The binder covers an exposed β-strand edge of its target, 4-hydroxybenzoyl-CoA thioesterase/acyl-CoA thioester hydrolase, together with the face of a neighbouring helix. This surface offers backbone groups for strand pairing, several charged side chains and a patch of nonpolar ones. All structures and binding changes described here come from a computational assessment of predicted interfaces, and none is measured.

Target sequence: MNDDSTTIETREEVMFFDTDIGGVVHNIAYLRMIETARTRLAAKLGMKLRDMAQTQVYPVVVRTEIDYRKPATLGDELVISGRLESVERVRFWVAFEVRRLGEETILISCRQSLALVQMPQGKPMRLPEDWMEKYAHLFLKKGKS

Starting design, an 84-residue minibinder: PLEYIDKVVKDPAMAARAKKQFEQMVEVAAKLTGQKPGEVTIEEVETDEKRNIVTFISKFATFRLQVKDGELFGRLVVDTPLFQ

The two are predicted to dock like this:
Amino acid sequence: MNDDSTTIETREEVMFFDTDIGGVVHNIAYLRMIETARTRLAAKLGMKLRDMAQTQVYPVVVRTEIDYRKPATLGDELVISGRLESVERVRFWVAFEVRRLGEETILISCRQSLALVQMPQGKPMRLPEDWMEKYAHLFLKKGKS
Amino acid sequence: PLEYIDKVVKDPAMAARAKKQFEQMVEVAAKLTGQKPGEVTIEEVETDEKRNIVTFISKFATFRLQVKDGELFGRLVVDTPLFQ
């Protein structure tokens, strides 16, 4: 059972600045919407923006895979669903799907891999120790990724 | 949709615009200020009697545009190794 602590849902209204000529949402606009959802999901996982500034440990996106399946257009109201997909010792994956409000069709799907990094040196960090117990059902076996 | 892919392949102004959009997508996806995707090449792959695929390739990323059943699909992959 996926619980509320590993999922997020956000809403975005498509504005003029999100679209190209012809009223179709620009591909980079989806990435910005996904960043908002990712930031809120990270907070639920214990990685709040305020704490990052203090500790100088940041989640950094090291891989993005995004599929642009069907376009959204000006005036659409979008729902972005996000979840913690899997956890490894030094990386975790998050997954997002973008739909129009009230519709099941996936317009955009995205997976991102993140690592924790200590700044300013850029030193990679292990994920929090309590994640192994907390998210055990999402932890990938060695050699499976 | 096929007209767009054909223009990106054949029209230098369209190619330059598409390359710039690709660079912007990489920047947003990677959060790497000051880093650029490197040399961008456009690769067209014929899949049958129609030229319905174009791929943008750079050091960090690929973006593939494909027309399938009259619809345009895109796939972006950005892969930035930490602190190389």

In the starting model, Gly74, Leu76, Val78 and Thr80 of the binder's fourth strand form backbone hydrogen bonds with target Tyr68, Ile66, Thr64 and Val62, respectively. The binder's second helix lies against target Asn27, Ile28 and Leu31. Each step makes one or more swaps in the current lead, the best design up to that point, and is judged against it.

## Step 1: Gln21 and Leu82

The binder receives tryptophan in place of Gln21 and phenylalanine in place of Leu82. Gln21, in the second helix, has no stable target contact, while Leu82, in the terminal loop, rests against target Val62 and Val117. The predicted effect on binding is a large improvement, and the variant becomes the current lead.

Trp21 lies against target Tyr68, and Phe82 against target Val60 and Val117. Binder Lys20 gains a salt bridge to target Asp20 and binder Gln24 engages target Asn27, although some contacts disappear, including the salt bridge from binder Lys31 to target Glu35. Either new ring could bury more nonpolar surface, but this step cannot apportion the gain.

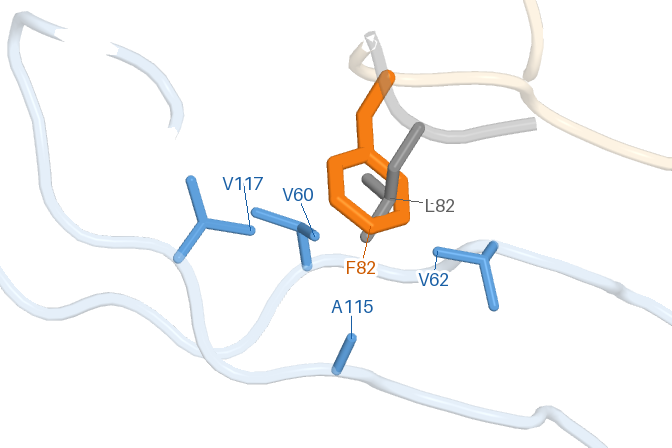
Phenylalanine (orange) in place of binder Leu82 (gray), with target Val60, Val62, Ala115 and Val117 in blue. These views use one predicted model apiece and draw its polar contacts as dashes; a bond that most other predictions lack is treated as absent in the text.

## Step 2: Phe83

The swap is leucine in place of Phe83, a binder loop residue that leans on target Val117 and Pro124. With leucine there, the binder is predicted to hold the target about equally well, and the lead is unchanged. Leu83 makes no lasting contact, which suggests that the ring's packing contributes little.

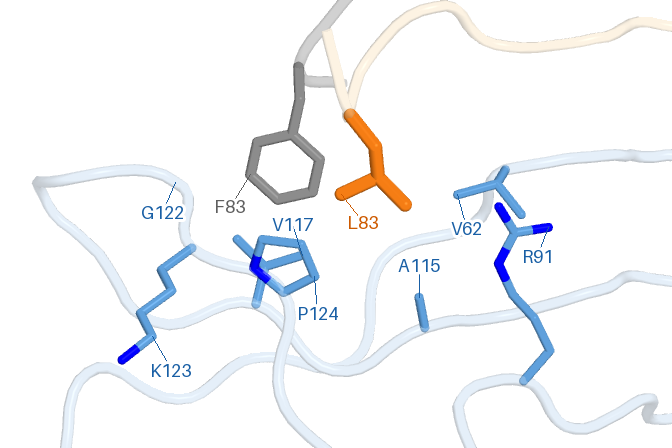
Leucine in place of binder Phe83, with target residues including Val117 and Pro124.

## Step 3: Leu72 and Thr80

The fourth strand takes glutamine in place of Leu72, which only grazes target Tyr68 and Arg69, and valine in place of Thr80, which pairs with and rests against target Val62. The modelled interaction keeps roughly the strength of the current lead, so neither swap is retained.

Both new residues repeat the old contacts. Valine shares threonine's branched shape, and the pairing runs through the backbone, which probably makes the hydroxyl dispensable.

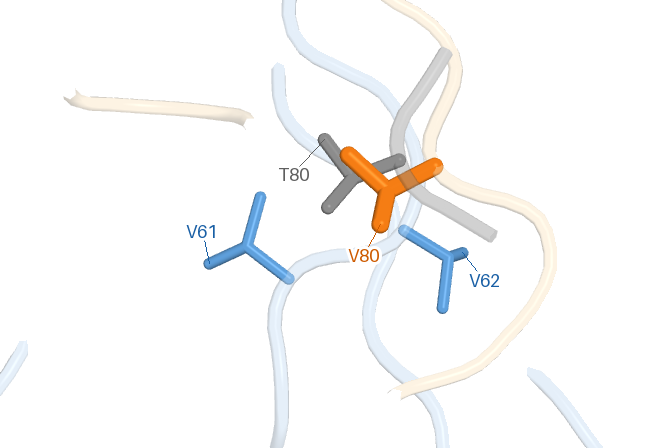
Valine in place of binder Thr80, beside target Val61 and Val62.

## Step 4: Met25 and Arg75

This step combines lysine in place of Met25 with glutamate in place of Arg75. The helical methionine touches target Asn27 and Tyr68, and the strand arginine forms salt bridges with target Glu65 and Asp67. Together the swaps push predicted binding sharply downward, and both are discarded.

Lys25 keeps the methionine's neighbours, but Glu75 loses the salt bridges and sets a negative charge near target Asp67. The bridge from binder Glu71 to target Lys70 also goes. Repulsion at the acidic patch is a likely cause, though a charge at position 25 may carry its own cost.

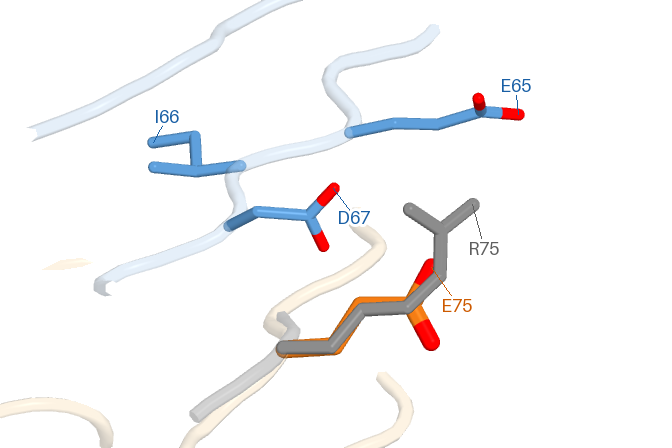
Glutamate in place of binder Arg75, with target Glu65, Ile66 and Asp67.

## Step 5: Glu27 and Phe73

The binder carries arginine in place of Glu27, a helix residue hydrogen-bonded to target His26, and leucine in place of Phe73, a strand residue lying against target Arg69. The computed effect on binding is neutral, and the lead stands.

Arg27 loses the hydrogen bond and merely brushes target Ile28. Leu73 still meets target Arg69, so this contact does not appear to require an aromatic ring.

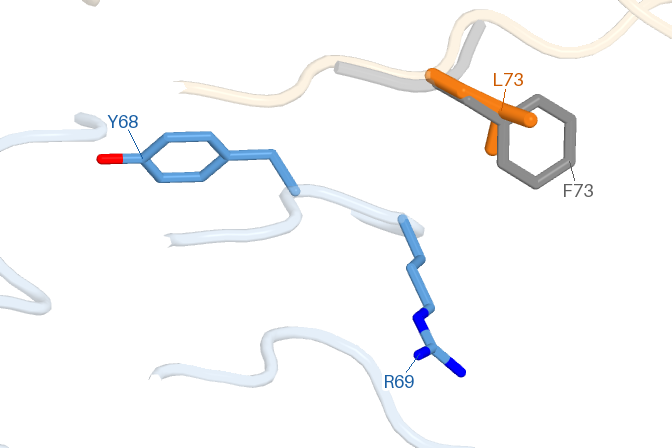
Leucine in place of binder Phe73, beside target Tyr68 and Arg69.

## Step 6: Val28

The second helix takes proline in place of Val28, which sits against target Asn27, Ile28 and Leu31. With this swap, the binder is expected to bind much as before, and valine stays.

Pro28 touches the same residues, and new packing appears between binder Glu27 and target Ile28 and between binder Leu76 and target Ile66. The preserved contacts may explain the tolerance, although proline generally destabilizes a helix.

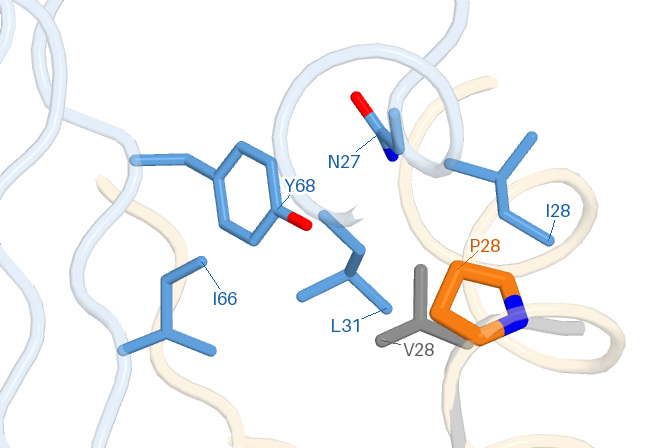
Proline in place of binder Val28, with target residues including Asn27, Ile28 and Leu31.

## Step 7: Leu76

Here the swap is isoleucine in place of Leu76, whose backbone pairs the binder strand with target Ile66. The predicted interaction is about as strong as that of the current lead, which is kept. Ile76 preserves the pairing and adds contact with target Tyr68. A nonpolar side chain of equal size seems to serve equally well.

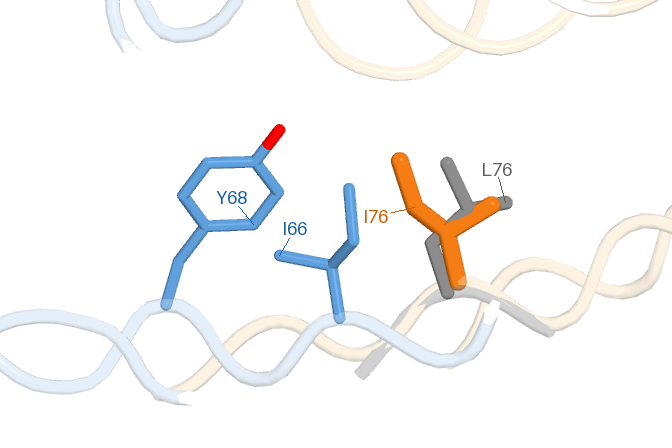
Isoleucine in place of binder Leu76, beside target Ile66 and Tyr68.

## Step 8: Val77 and Phe82

The binder receives glutamine in place of Val77, a strand residue touching target Glu65, and leucine in place of Phe82, which meets target Val60 and Val117. The pair moves computed binding in neither direction and is not carried forward.

Gln77 only skims target Arg63, Thr64 and Glu65, and binder Arg75 loses its bridge to target Glu65. Leu82 returns to target Val62 and Val117, perhaps replacing the packing that the ring supplied.

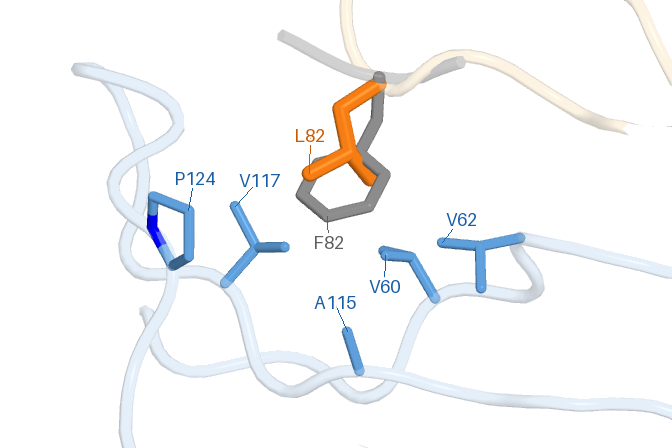
Leucine in place of binder Phe82, with target residues including Val60, Val62 and Val117.

## Step 9: Phe83

The terminal loop takes methionine in place of Phe83, the ring resting on target Val117 and Pro124. The effect on modelled binding is neutral, leaving the lead as it is. Met83 makes only glancing contact with target Val60 and Val61, again suggesting that little depends on this side chain.

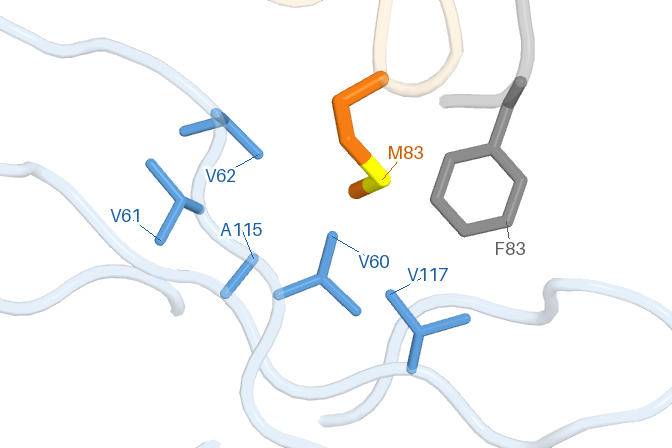
Methionine in place of binder Phe83, with the old binder laid onto the new pose, near target Val60, Val61 and Val117.

## Step 10: Asp79 and Phe83

This step joins tyrosine in place of Asp79, a strand residue salt-bridged to target Arg63, with aspartate in place of Phe83, which contacts target Val117 and Pro124. With both present, predicted affinity is about the same, and neither is adopted.

Tyr79 hydrogen-bonds to target Arg63 and lies against it, possibly compensating for the lost charge pair. Asp83 scarcely reaches target Gly122.

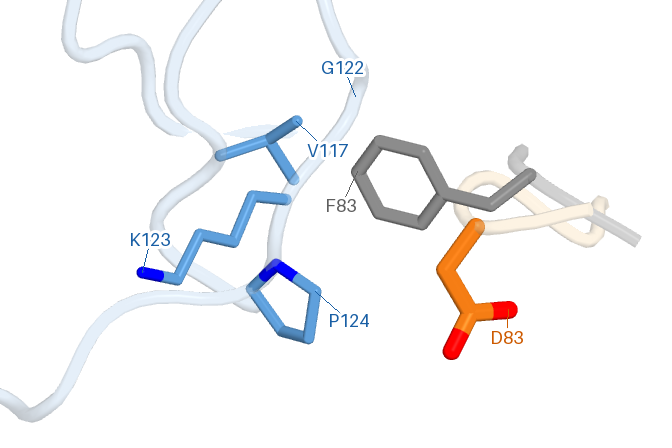
Aspartate in place of binder Phe83, with target Val117, Gly122, Lys123 and Pro124.

## Step 11: Glu27

Arginine in place of Glu27, the binder's hydrogen-bond partner for target His26, now appears alone. The computed interaction holds its strength, and the lead keeps glutamate. Arg27 again makes only faint contact with target Ile28, implying that the hydrogen bond adds little net stability.

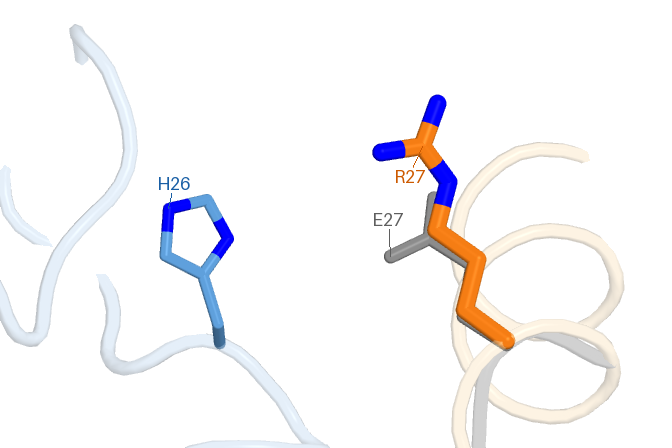
Arginine in place of binder Glu27, with target His26.

## Step 12: Trp21

Glutamine in place of Trp21 restores the starting helix residue where the indole lies against target Tyr68. The swap pushes predicted binding upward, and this variant becomes the current lead.

Gln21 also contacts target Tyr68 in this model, while binder Val28 loses contact with target Leu31. These contacts do not explain the improvement. Tryptophan is evidently unnecessary for the earlier gain, and Phe82 is the swap carried on from step 1.

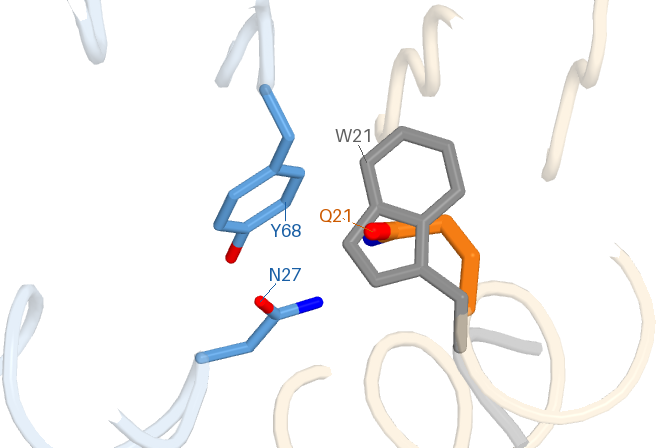
Glutamine in place of binder Trp21, with target Asn27 and Tyr68.

## Step 13: Arg75 and Thr80

The fourth strand takes tyrosine in place of Arg75, which bridges to target Glu65 and Asp67, and tryptophan in place of Thr80, the partner of target Val62. The predicted effect is a reduction in binding, and both swaps are dropped.

Tyr75 rests on target Ile66 and Asp67 but cannot form salt bridges. Trp80 keeps its backbone bond to target Val62 while losing the packing there. Lost charge attraction would agree with step 4, but either swap could be responsible.

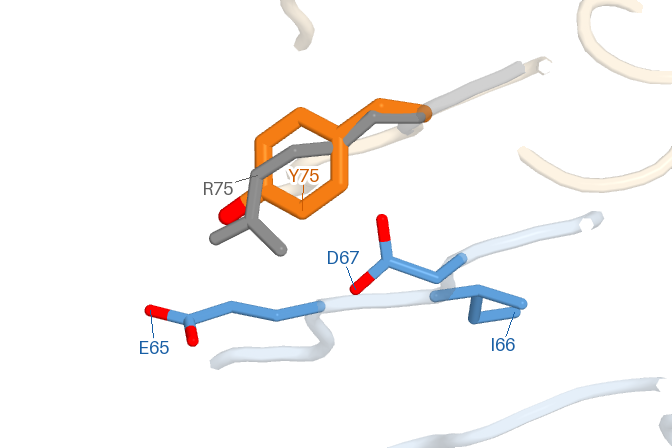
Tyrosine in place of binder Arg75, with target Glu65, Ile66 and Asp67.

## Step 14: Leu72

The swap is valine in place of Leu72, a binder strand residue in marginal contact with target Tyr68 and Arg69. With valine there, the binder is expected to bind about as well, and the lead is unchanged. Val72 is just as peripheral. The salt bridge between binder Glu71 and target Lys70 disappears, apparently at little cost.

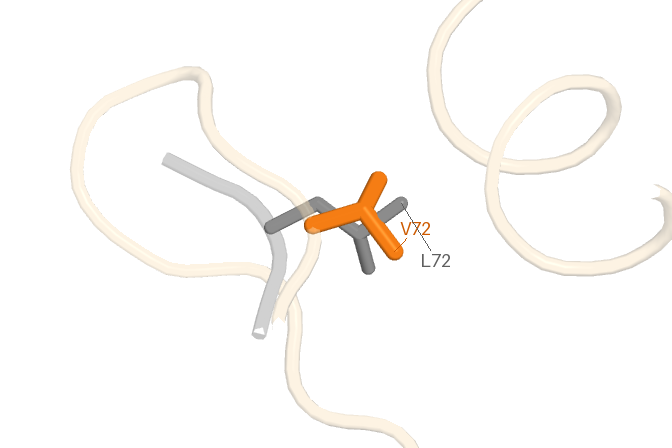
Valine in place of binder Leu72, with no target residue near enough to be drawn.

## Step 15: Phe82

Alanine in place of Phe82 removes a loop ring that, in the current lead, touches target Val117. The modelled interaction retains about the same strength, and phenylalanine stays.

Ala82 has no persistent target contact. This is unexpected, since Phe82 alone separates the current lead from the starting design, and the contacts do not explain why its removal costs so little.

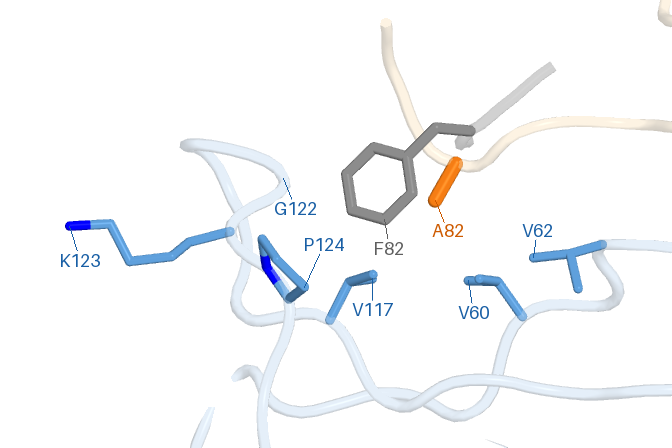
Alanine in place of binder Phe82, with target residues including Val60, Val62 and Val117.

## Step 16: Leu76

The binder strand takes lysine in place of Leu76, the backbone partner of target Ile66. This swap drives predicted binding far downward and is rejected.

Lys76 keeps the backbone bond and touches target Tyr68, just as isoleucine does in step 7. The difference probably lies in charge: an ammonium group beside target Ile66 and Tyr68 would lose surrounding water without gaining an acidic partner.

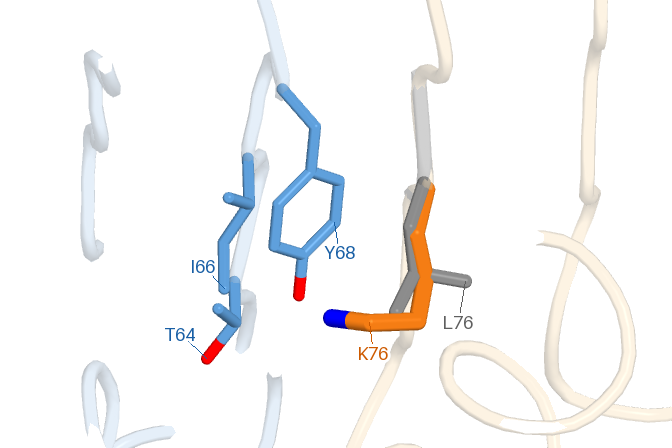
Lysine in place of binder Leu76, with target Thr64, Ile66 and Tyr68.

## Step 17: Gln24 and Leu76

The binder receives histidine in place of Gln24, a helix residue that touches target Asn27 and hydrogen-bonds to its backbone, and arginine in place of Leu76, which pairs with target Ile66. The computed effect on binding is a large reduction, and the lead stands.

His24 hydrogen-bonds to target Asp20 and contacts target His26 and Asn27. Arg76 keeps the pairing, presses against target Ile66 and hydrogen-bonds to target Tyr68, while binder Leu32 loses contact with target Thr64. Burying a charge plausibly outweighs the added contacts, as with lysine, although histidine may share the blame.

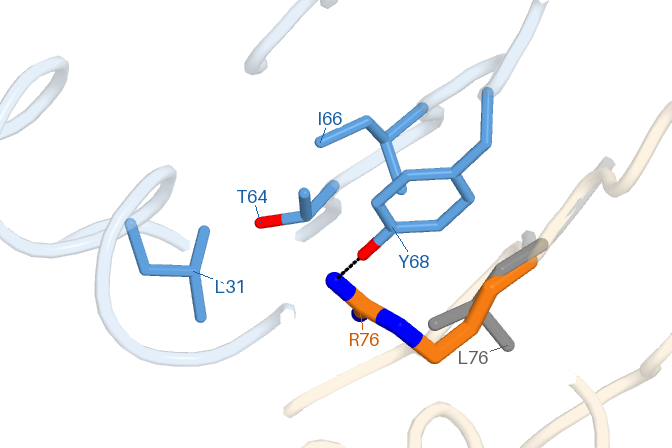
Arginine in place of binder Leu76, with target Leu31, Thr64, Ile66 and Tyr68.

## Step 18: Leu32

The second helix takes valine in place of Leu32, which lies against target Leu31 and Thr64. With this swap, the binder is predicted to bind much the same, and leucine is retained. The shorter Val32 reaches only target Leu31, while binder Val78 gains packing against target Thor64, perhaps making up the difference.

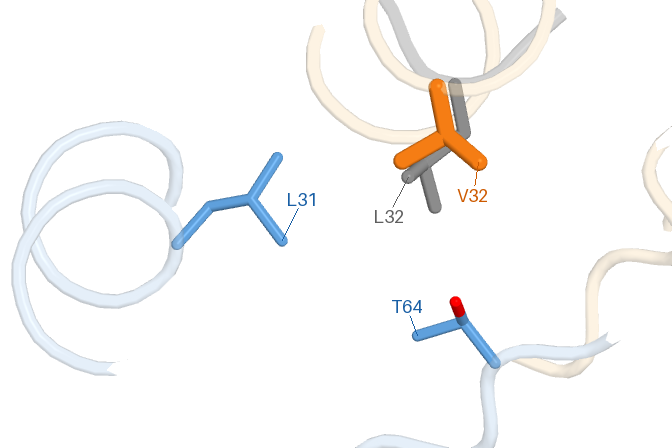
Valine in place of binder Leu32, beside target Leu31 and Thr64.

## The final design and the target's preferences

The best design overall is the lead from step 12: PLEYIDKVVKDPAMAARAKKQFEQMVEVAAKLTGQKPGEVTIEEVETDEKRNIVTFISKFATFRLQVKDGELFGRLVVDTPFFQ

It differs from the start only by phenylalanine in place of Leu82, yet its predicted binding is far better, and its interface is modelled with confidence.

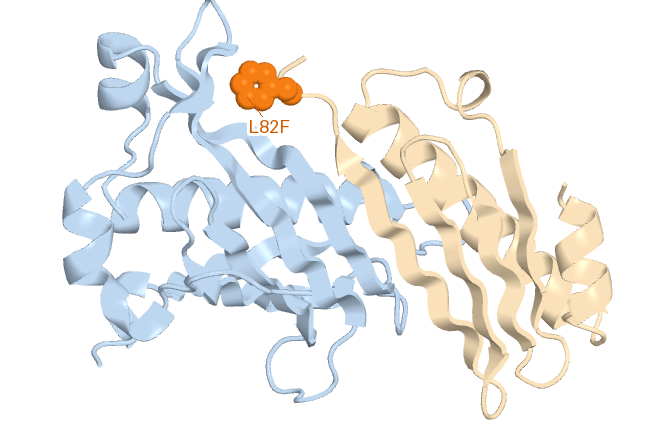
The whole final complex, with the target pale blue, the binder pale orange and the changed side chain, Phe82, as orange spheres.

The predictions favor a binder that extends the target's sheet through the backbones of positions 74, 76, 78 and 80, with a helix covering the adjoining surface. On that helix, Gln21 and Met25 meet target Tyr68, Val28 and Leu32 cover target Ile28 and Leu31, and Lys20 and Gln24 make polar contacts with target Asp20 and Asn27. Glutamine is preferred to tryptophan at binder position 21.

The clearest side-chain preference is at binder position 76, where the predictions favor leucine or isoleucine and argue against a positive charge. Position 75, pointing to the opposite face of the strand, appears to suit arginine, which complements target Glu65 and Asp67. Glutamate and tyrosine are best avoided there, although each is tested only alongside another swap. Phenylalanine is favored at binder position 82 by comparison with the start, but the neutral results with alanine, and with leucine in a paired swap, leave the need for a ring in doubt.

Binder positions 27, 28, 32, 72, 73, 77, 79 and 83 tolerate the swaps tried without improving. What the predictions most consistently favor is a paired strand with a nonpolar side chain beside target Ile66 and Tyr68 and a positive one facing target Glu65 and Asp67.